# Changing an antibody against a lactoylglutathione lyase family enzyme

The target is a catechol 2,3-dioxygenase-like lactoylglutathione lyase family enzyme from Ilumatobacter fluminis.

Target sequence: MYLHCSDLGEVRRCYTDVVGLSEIFVSIEDGVVGYRVGDLQITIEERSDVEPAASGWAKQLGWDGGTATAPSWGIELDAASFVRAVDAATAAGMPCHRAEPQWVGYWSFPVRDPMGNTVELSTTDRNAWSADTE

Starting antibody Fv, numbered sequentially along each chain: VH: EVQLVQSGAEVKKPGESLRISCKGSGYKSSSSRIEWVRQMPGKGLEWMGDITSGSDYKTYSPSFQGHVTISADKSISTAYLQWSSLKASDTAMYYCARLEARYGHIFYYWGQGTLVTVSS VL: DIVMTQTPLSLPVTPGEPASISCKSSQSLVQDDGEVVMVTWYLQKPGQSPQLLIYWDSRRASGVPDRFSGSGSGTDFTLKISRVEAEDVGVYYCQNRSGFQRTFGQGTKLEIK

The two are predicted to dock like this:
Amino acid sequence: MYLHCSDLGEVRRCYTDVVGLSEIFVSIEDGVVGYRVGDLQITIEERSDVEPAASGWAKQLGWDGGTATAPSWGIELDAASFVRAVDAATAAGMPCHRAEPQWVGYWSFPVRDPMGNTVELSTTDRNAWSADTE
Amino acid sequence: EVQLVQSGAEVKKPGESLRISCKGSGYKSSSSRIEWVRQMPGKGLEWMGDITSGSDYKTYSPSFQGHVTISADKSISTAYLQWSSLKASDTAMYYCARLEARYGHIFYYWGQGTLVTVSS
Amino acid sequence: DIVMTQTPLSLPVTPGEPASISCKSSQSLVQDDGEVVMVTWYLQKPGQSPQLLIYWDSRRASGVPDRFSGSGSGTDFTLKISRVEAEDVGVYYCQNRSGFQRTFGQGTKLEIK
């Protein structure tokens, strides 16, 4: 998968630092970064002709809501990585669809990336999330 | 216990350089994010920017872009705020702060503040 | 850049009476009604560092008394104190924490009259 962004630094802050994906390659000179999620490689290139992210949640089959014109995808994480990523997204102020993960047959936490795409953080471990108070 | 300990008060003259520090300990989350906030005498809080050391990404408020430098040394859990040439208008209290989320519960920690006085 | 505008800037209150502080953003902090509103409220008591009161517009931080409540929608956010006590004296700030910029309101000084 090959995507364009307006700011590579914001993309790396989101996917490397918040979500916790490994950068399989990065070139600041060429303005590009690559990630691997399962068998999927995602390459993101910074371009000067790309406008900053548009607003709105992307909607598609299997999501809550209608049809989207922007891509959306899921990132399945193990239980510990899921909790860490959800908490990091919250702390970073990433746009979140819900304040906490929701169980929908798996734990689901939709966020918006710096390009305006809907990204579902997920884990299938039923015990991953507990909304304990204190 | 999460703690943010800032360097001591500074008295400087216009045109001098300065770097102040914020050393963190006891972090409960893996995030390396530290924020800086200015409070001029008798005035409100102003967000200056932050740093996340994983990608070397820094965000500055437009009002502070180009006027200060935010940096970090992750190996000693320390963030820095730096001026190359101080002005009298830089006289203020400077706070560092860190927001942690743990299972959706928010905790926000503040340093004790560093008073910077710039006068001729 | 998002501007957070607080009213009133000075709030004298008789002990035991309610208090209300308004915070208005220059634009919506959400794209639709389902998104989380990342507005936070702080109290800075005299001579102290700020402390968190309310996050995500309505959630109380740990140890904050239930007389403090927050609410809001779109661009309009409110902090309420149901019965003001002497220990509530200080300056109250709202802040937008959506995205990667964090903009404070101007502050509201609460005083006992």

All structures and binding outcomes here are computed predictions, with no assay behind them.

## Heavy-chain Ala101→Trp

What does tryptophan do at heavy-chain position 101?

Predicted affinity is far lower, so the starting design stays. Alanine rests against target Asp87, whereas the mutant cannot be placed reliably. The bulky ring probably lacks room.

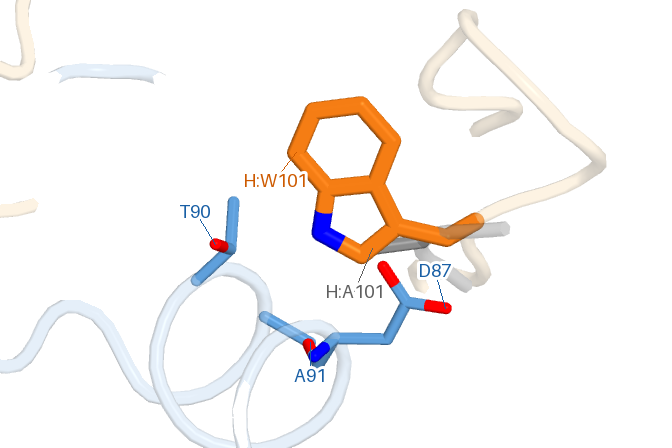
Heavy-chain Ala101→Trp, overlaid on the earlier pose, with the old side chain gray, the new orange, and target Asp87, Thr90 and Ala91 blue. Here and below, any dashes link polar atoms that lie close in one sampled model; only those that persist from model to model count as bonds in the text.

## Heavy-chain Tyr103→Arg

How does arginine compare with this tyrosine?

It outperforms tyrosine in silico, giving the best design so far. Arginine preserves contact with target Val83 and Trp129 and the backbone hydrogen bond to Asp87. An added bond to the target's Ala128 backbone may explain the gain.

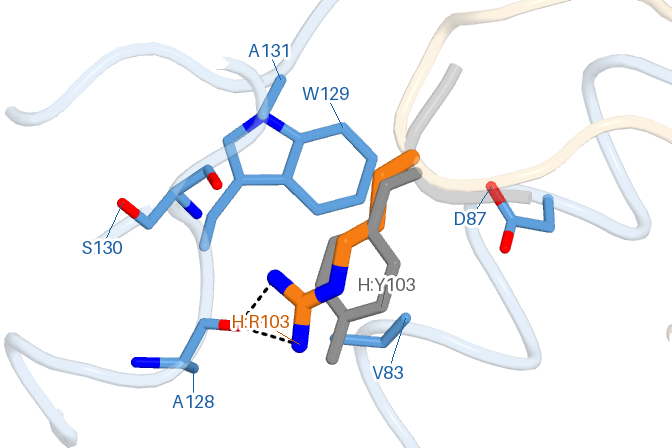
Heavy-chain Tyr103→Arg beside target Val83, Asp87, Ala128 and Trp129.

## Light-chain Met38→Tyr

What if this methionine becomes tyrosine?

Predicted affinity hardly moves, and the change is dropped. Methionine grazes target Thr90; tyrosine lies against Thr90, Gly93 and Met94 and hydrogen-bonds to the Met94 backbone. Contacts lost by light-chain Trp56 may offset this.

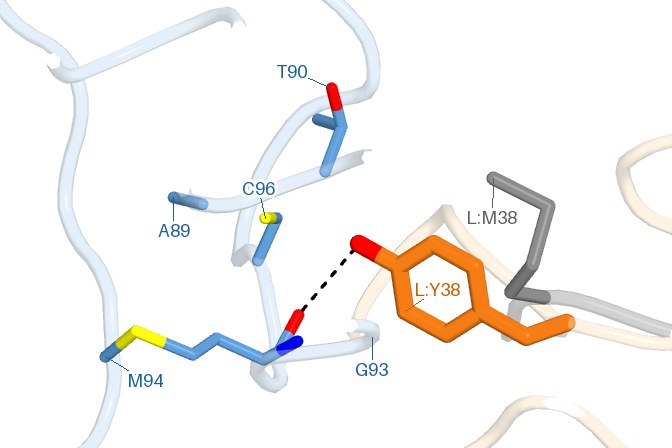
Light-chain Met38→Tyr near target Thr90, Gly93 and Met94.

## Heavy-chain Leu99→Arg; light-chain Glu35→Asp, Trp56→Ile, Gly99→Ser

How do these changes fare together?

The mutant scores far below the best design so far and is discarded. The original residues touch target Ala91, Trp57, Thr90 and Gly93, respectively. With no trustworthy mutant structure, the cause remains unclear.

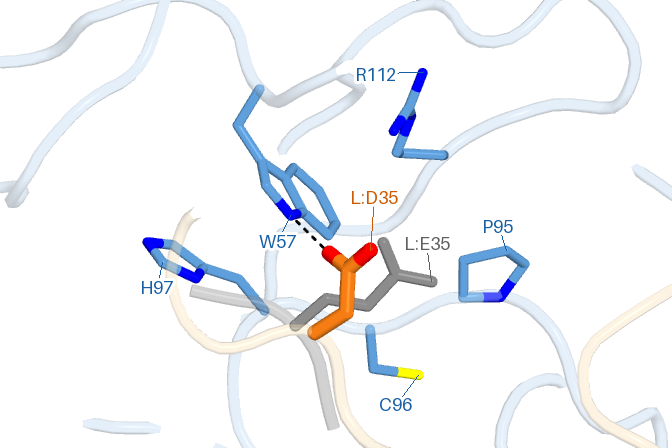
Light-chain Glu35→Asp with target Trp57, His97 and Arg112.

## Light-chain Arg59→Phe

What follows from trading this charge for a ring?

The modelled interaction gets weaker, so arginine stays. Its salt bridge to target Glu100 gives way to a glancing contact with Ala99, probably a poor exchange.

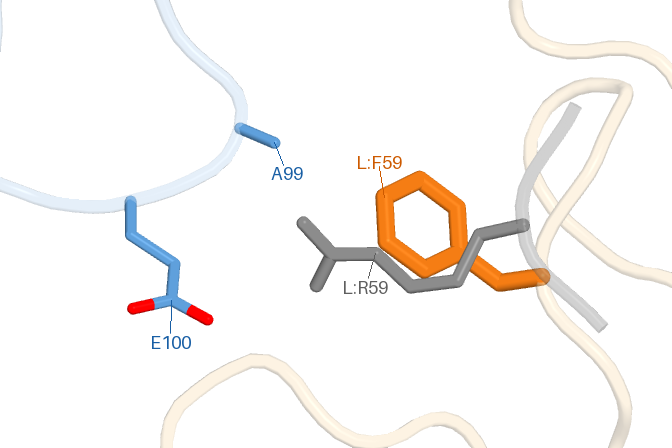
Light-chain Arg59→Phe beside target Ala99 and Glu100.

## Light-chain Arg102→Leu

Does leucine suit this position?

It is predicted to diminish binding and is not kept. Arginine sits near the like-charged target Arg13 but hydrogen-bonds to the Ala92 backbone. Leucine makes no lasting contact, suggesting that the bond outweighs the repulsion.

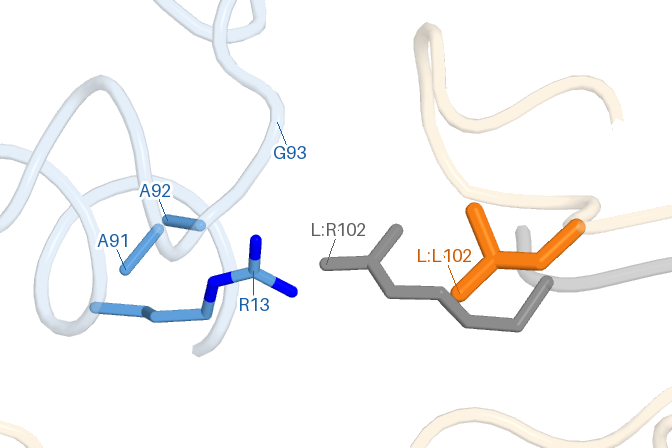
Light-chain Arg102→Leu near target Arg13 and Ala92.

## Light-chain Gly99→Ser

What does this serine do alone?

It underperforms glycine in silico and is dropped. The backbone-to-backbone hydrogen bond with target Gly93 disappears, leaving only faint contact. Glycine, lacking a side chain, may allow a closer approach.

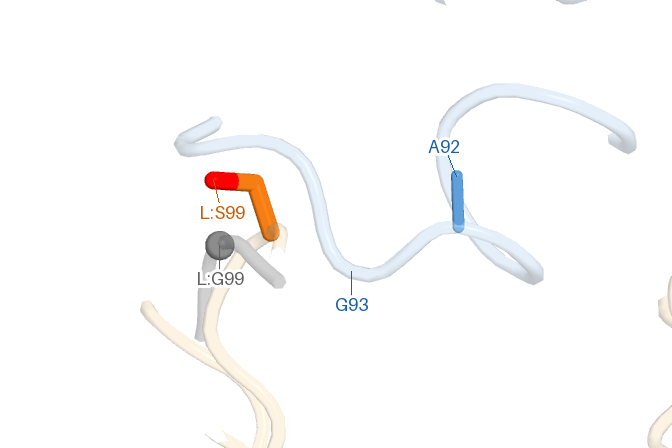
Light-chain Gly99→Ser beside target Ala92 and Gly93.

## Heavy-chain Arg33→Tyr, Ile106→Leu; light-chain Gly34→Ser, Met38→Tyr

What comes of this combination?

It is predicted to boost binding and becomes the best design so far. Heavy-chain Tyr33 removes a positive charge beside target Arg13, while light-chain Tyr38 again bonds to the target's Met94 backbone. Heavy-chain position 106 loses target Thr90, and light-chain position 34 loses its bond to target His97, which light-chain Glu35 now engages. Charge relief is a plausible contributor, though not isolated.

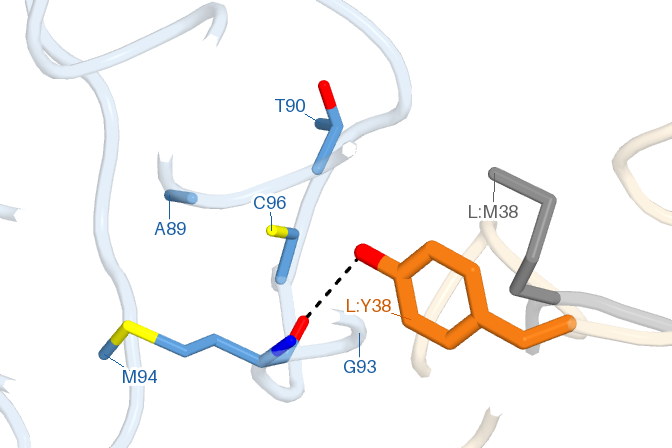
Light-chain Met38→Tyr with target Thr90, Gly93 and Met94.

## Heavy-chain Leu99→Val

Does shortening this side chain matter?

The mutant scores about level, and leucine stays. Both residues contact target Ala91, so either hydrophobic side chain seems sufficient.

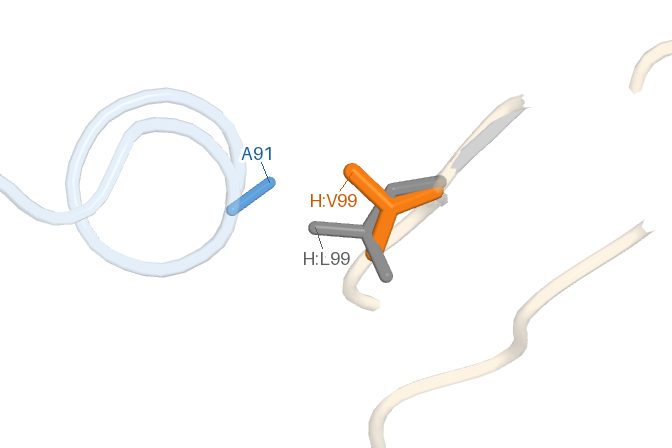
Heavy-chain Leu99→Val beside target Ala91.

## Heavy-chain Ser31→Val, Tyr57→Phe, Gly104→Met; light-chain Ser98→Leu

What happens when these positions become more hydrophobic?

Predicted affinity is higher, and all four changes carry forward. Where glycine made little contact, heavy-chain Met104 reaches target Thr90, Ala99, Glu100, Phe109 and Trp129. Heavy-chain Val31 newly meets target Arg84 and Ala88, and light-chain Leu98 meets target Pro95. The heavy-chain ring at 57 shifts from target Gly9 and Arg13 to Arg12, Thr16 and Asp17. Burying more nonpolar surface probably helps, but individual contributions are unknown.

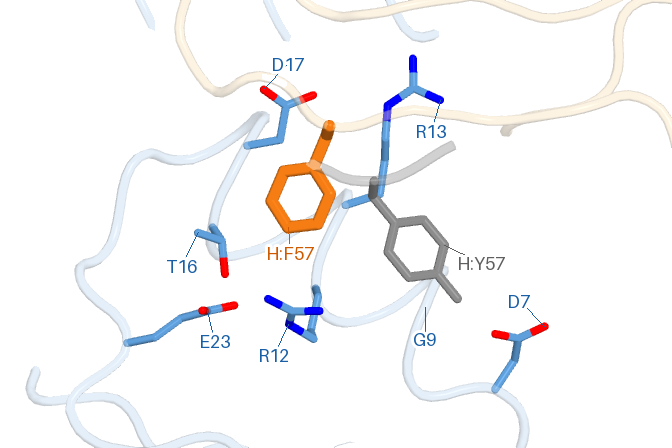
Heavy-chain Tyr57→Phe among target Gly9, Arg12, Arg13, Thr16 and Asp17.

## Heavy-chain Ser55→Thr, Arg102→Val; light-chain Tyr38→Gln, Arg97→Thr

Where does this mutant stand?

Predicted binding is essentially unchanged, and nothing is adopted. Heavy-chain Thr55 keeps serine's bond to target Asp17 and adds packing around it. Light-chain Gln38 gives up target Thr90 and Met94 but bonds to the Gly93 backbone. Neither replaced arginine made much contact, and the gains and losses may cancel.

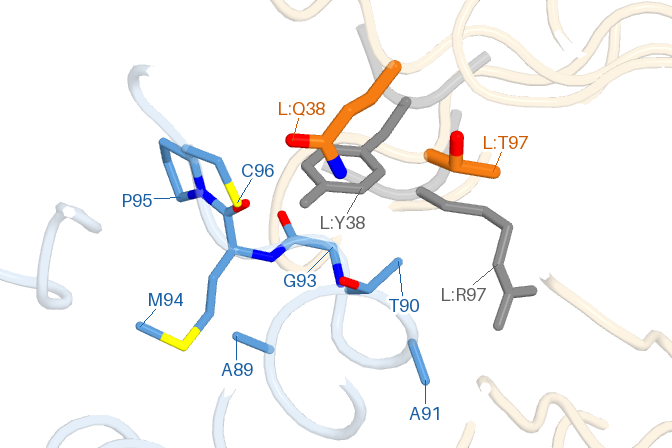
Light-chain Tyr38→Gln and Arg97→Thr near target Thr90, Ala91, Gly93 and Met94.

## Heavy-chain Ser55→Phe, Ala101→Val; light-chain Tyr38→Gly, Arg102→Lys

Do these changes shift the prediction?

The modelled interaction stays about as strong, so they are set aside. Heavy-chain Val101 adds contact with target Thr90, and light-chain Lys102 retains the bond to target Ala92. Heavy-chain Phe55 loses the bond to target Asp17, and light-chain Gly38 loses all of tyrosine's contacts. The contacts do not clearly explain this tolerance.

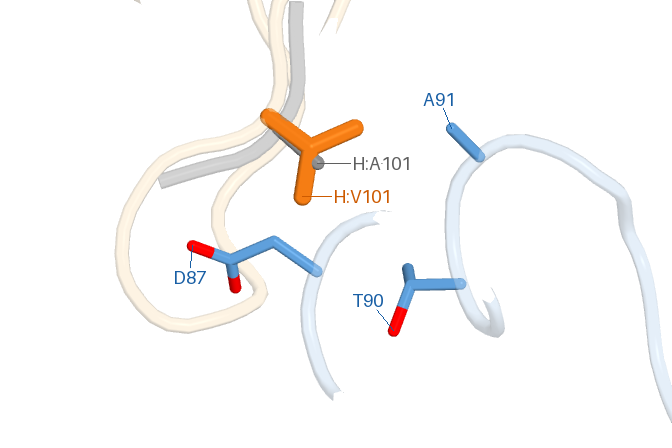
Heavy-chain Ala101→Val beside target Asp87, Thr90 and Ala91.

## Heavy-chain Tyr33→Val; light-chain Tyr38→His, Arg59→Val, Phe100→Ala

How do smaller residues fare here?

Predicted affinity is lower, and the best design so far stands. Heavy-chain Val33 loses tyrosine's hold on target Ala88, Ala91 and Ala92. Light-chain His38 loses the bond to target Met94, and light-chain Ala100 cannot reach target Glu10 and Arg13. Light-chain Arg59 was by now only brushing the target, so lost aromatic contacts seem the likelier cause.

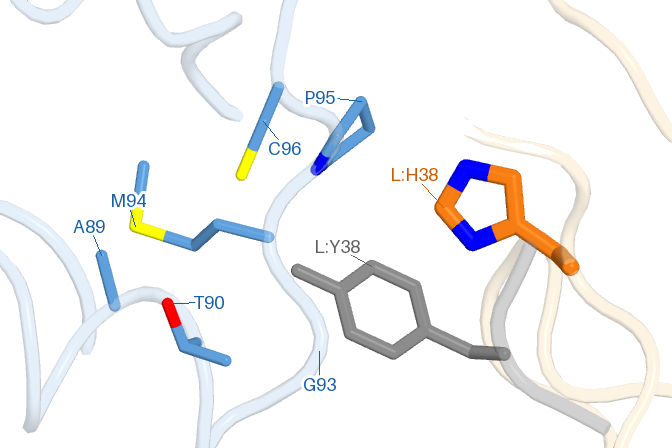
Light-chain Tyr38→His near target Thr90, Met94 and Pro95.

## Heavy-chain Arg102→Trp; light-chain Ser34→Gly, Tyr38→Leu, Phe100→Ile

What is the effect of this set?

It greatly underperforms in silico and is rejected. Light-chain Gly34 loses target Trp57 and Cys96, while light-chain Leu38 and Ile100 merely skim surfaces that the rings covered. Heavy-chain position 102 stays marginal. The losses may compound, but no single change can be blamed.

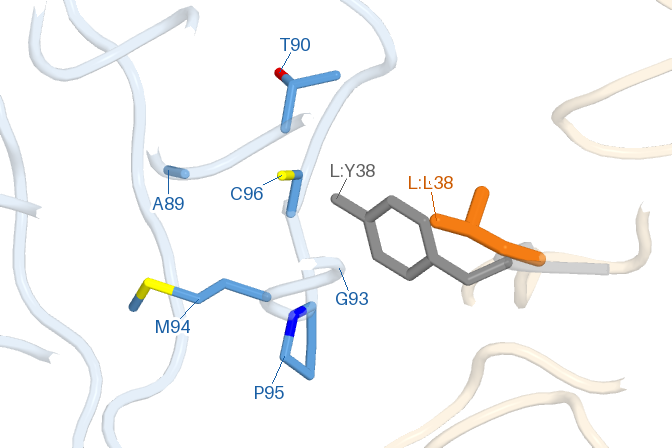
Light-chain Tyr38→Leu with target Thr90, Gly93 and Met94.

## The resulting design

The overall best scores far above the start, with a confidently modelled interface. It carries heavy-chain Ser31→Val, Arg33→Tyr, Tyr57→Phe, Tyr103→Arg, Gly104→Met and Ile106→Leu, plus light-chain Gly34→Ser, Met38→Tyr and Ser98→Leu.

Final sequence: VH: EVQLVQSGAEVKKPGESLRISCKGSGYKSSVSYIEWVRQMPGKGLEWMGDITSGSDFKTYSPSFQGHVTISADKSISTAYLQWSSLKASDTAMYYCARLEARRMHLFYYWGQGTLVTVSS VL: DIVMTQTPLSLPVTPGEPASISCKSSQSLVQDDSEVVYVTWYLQKPGQSPQLLIYWDSRRASGVPDRFSGSGSGTDFTLKISRVEAEDVGVYYCQNRLGFQRTFGQGTKLEIK

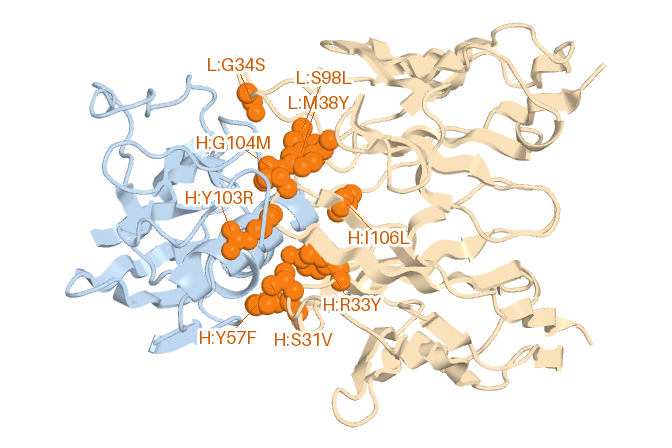
The final complex, with the target pale blue, the binder pale orange and changed side chains as orange spheres.

## What does this target want from a binder?

Around the target's Val83–Ala92 helix and Trp129, the predictions favor heavy-chain Arg103, which both packs and hydrogen-bonds, with modest hydrophobic residues at heavy-chain 99 and 101. Heavy-chain Val31, Tyr33, Phe57 and Met104 and light-chain Leu98 supply packing, though their support comes only from combined changes.

Polar contacts complete the modelled interface: heavy-chain Asp50 pairs with target Arg13, and light-chain Asp32 and Glu35 with target Arg112 and Arg98. The target backbone at Ala92 and Gly93 favors a long hydrogen-bond donor at light-chain 102 and glycine at light-chain 99. Light-chain Tyr38 appears replaceable despite its many contacts.

The predictions argue against tryptophan at heavy-chain 101, phenylalanine at light-chain 59, serine at light-chain 99 and leucine at light-chain 102. More tentatively, they favor keeping light-chain Phe100 and avoiding positive charge at heavy-chain 33.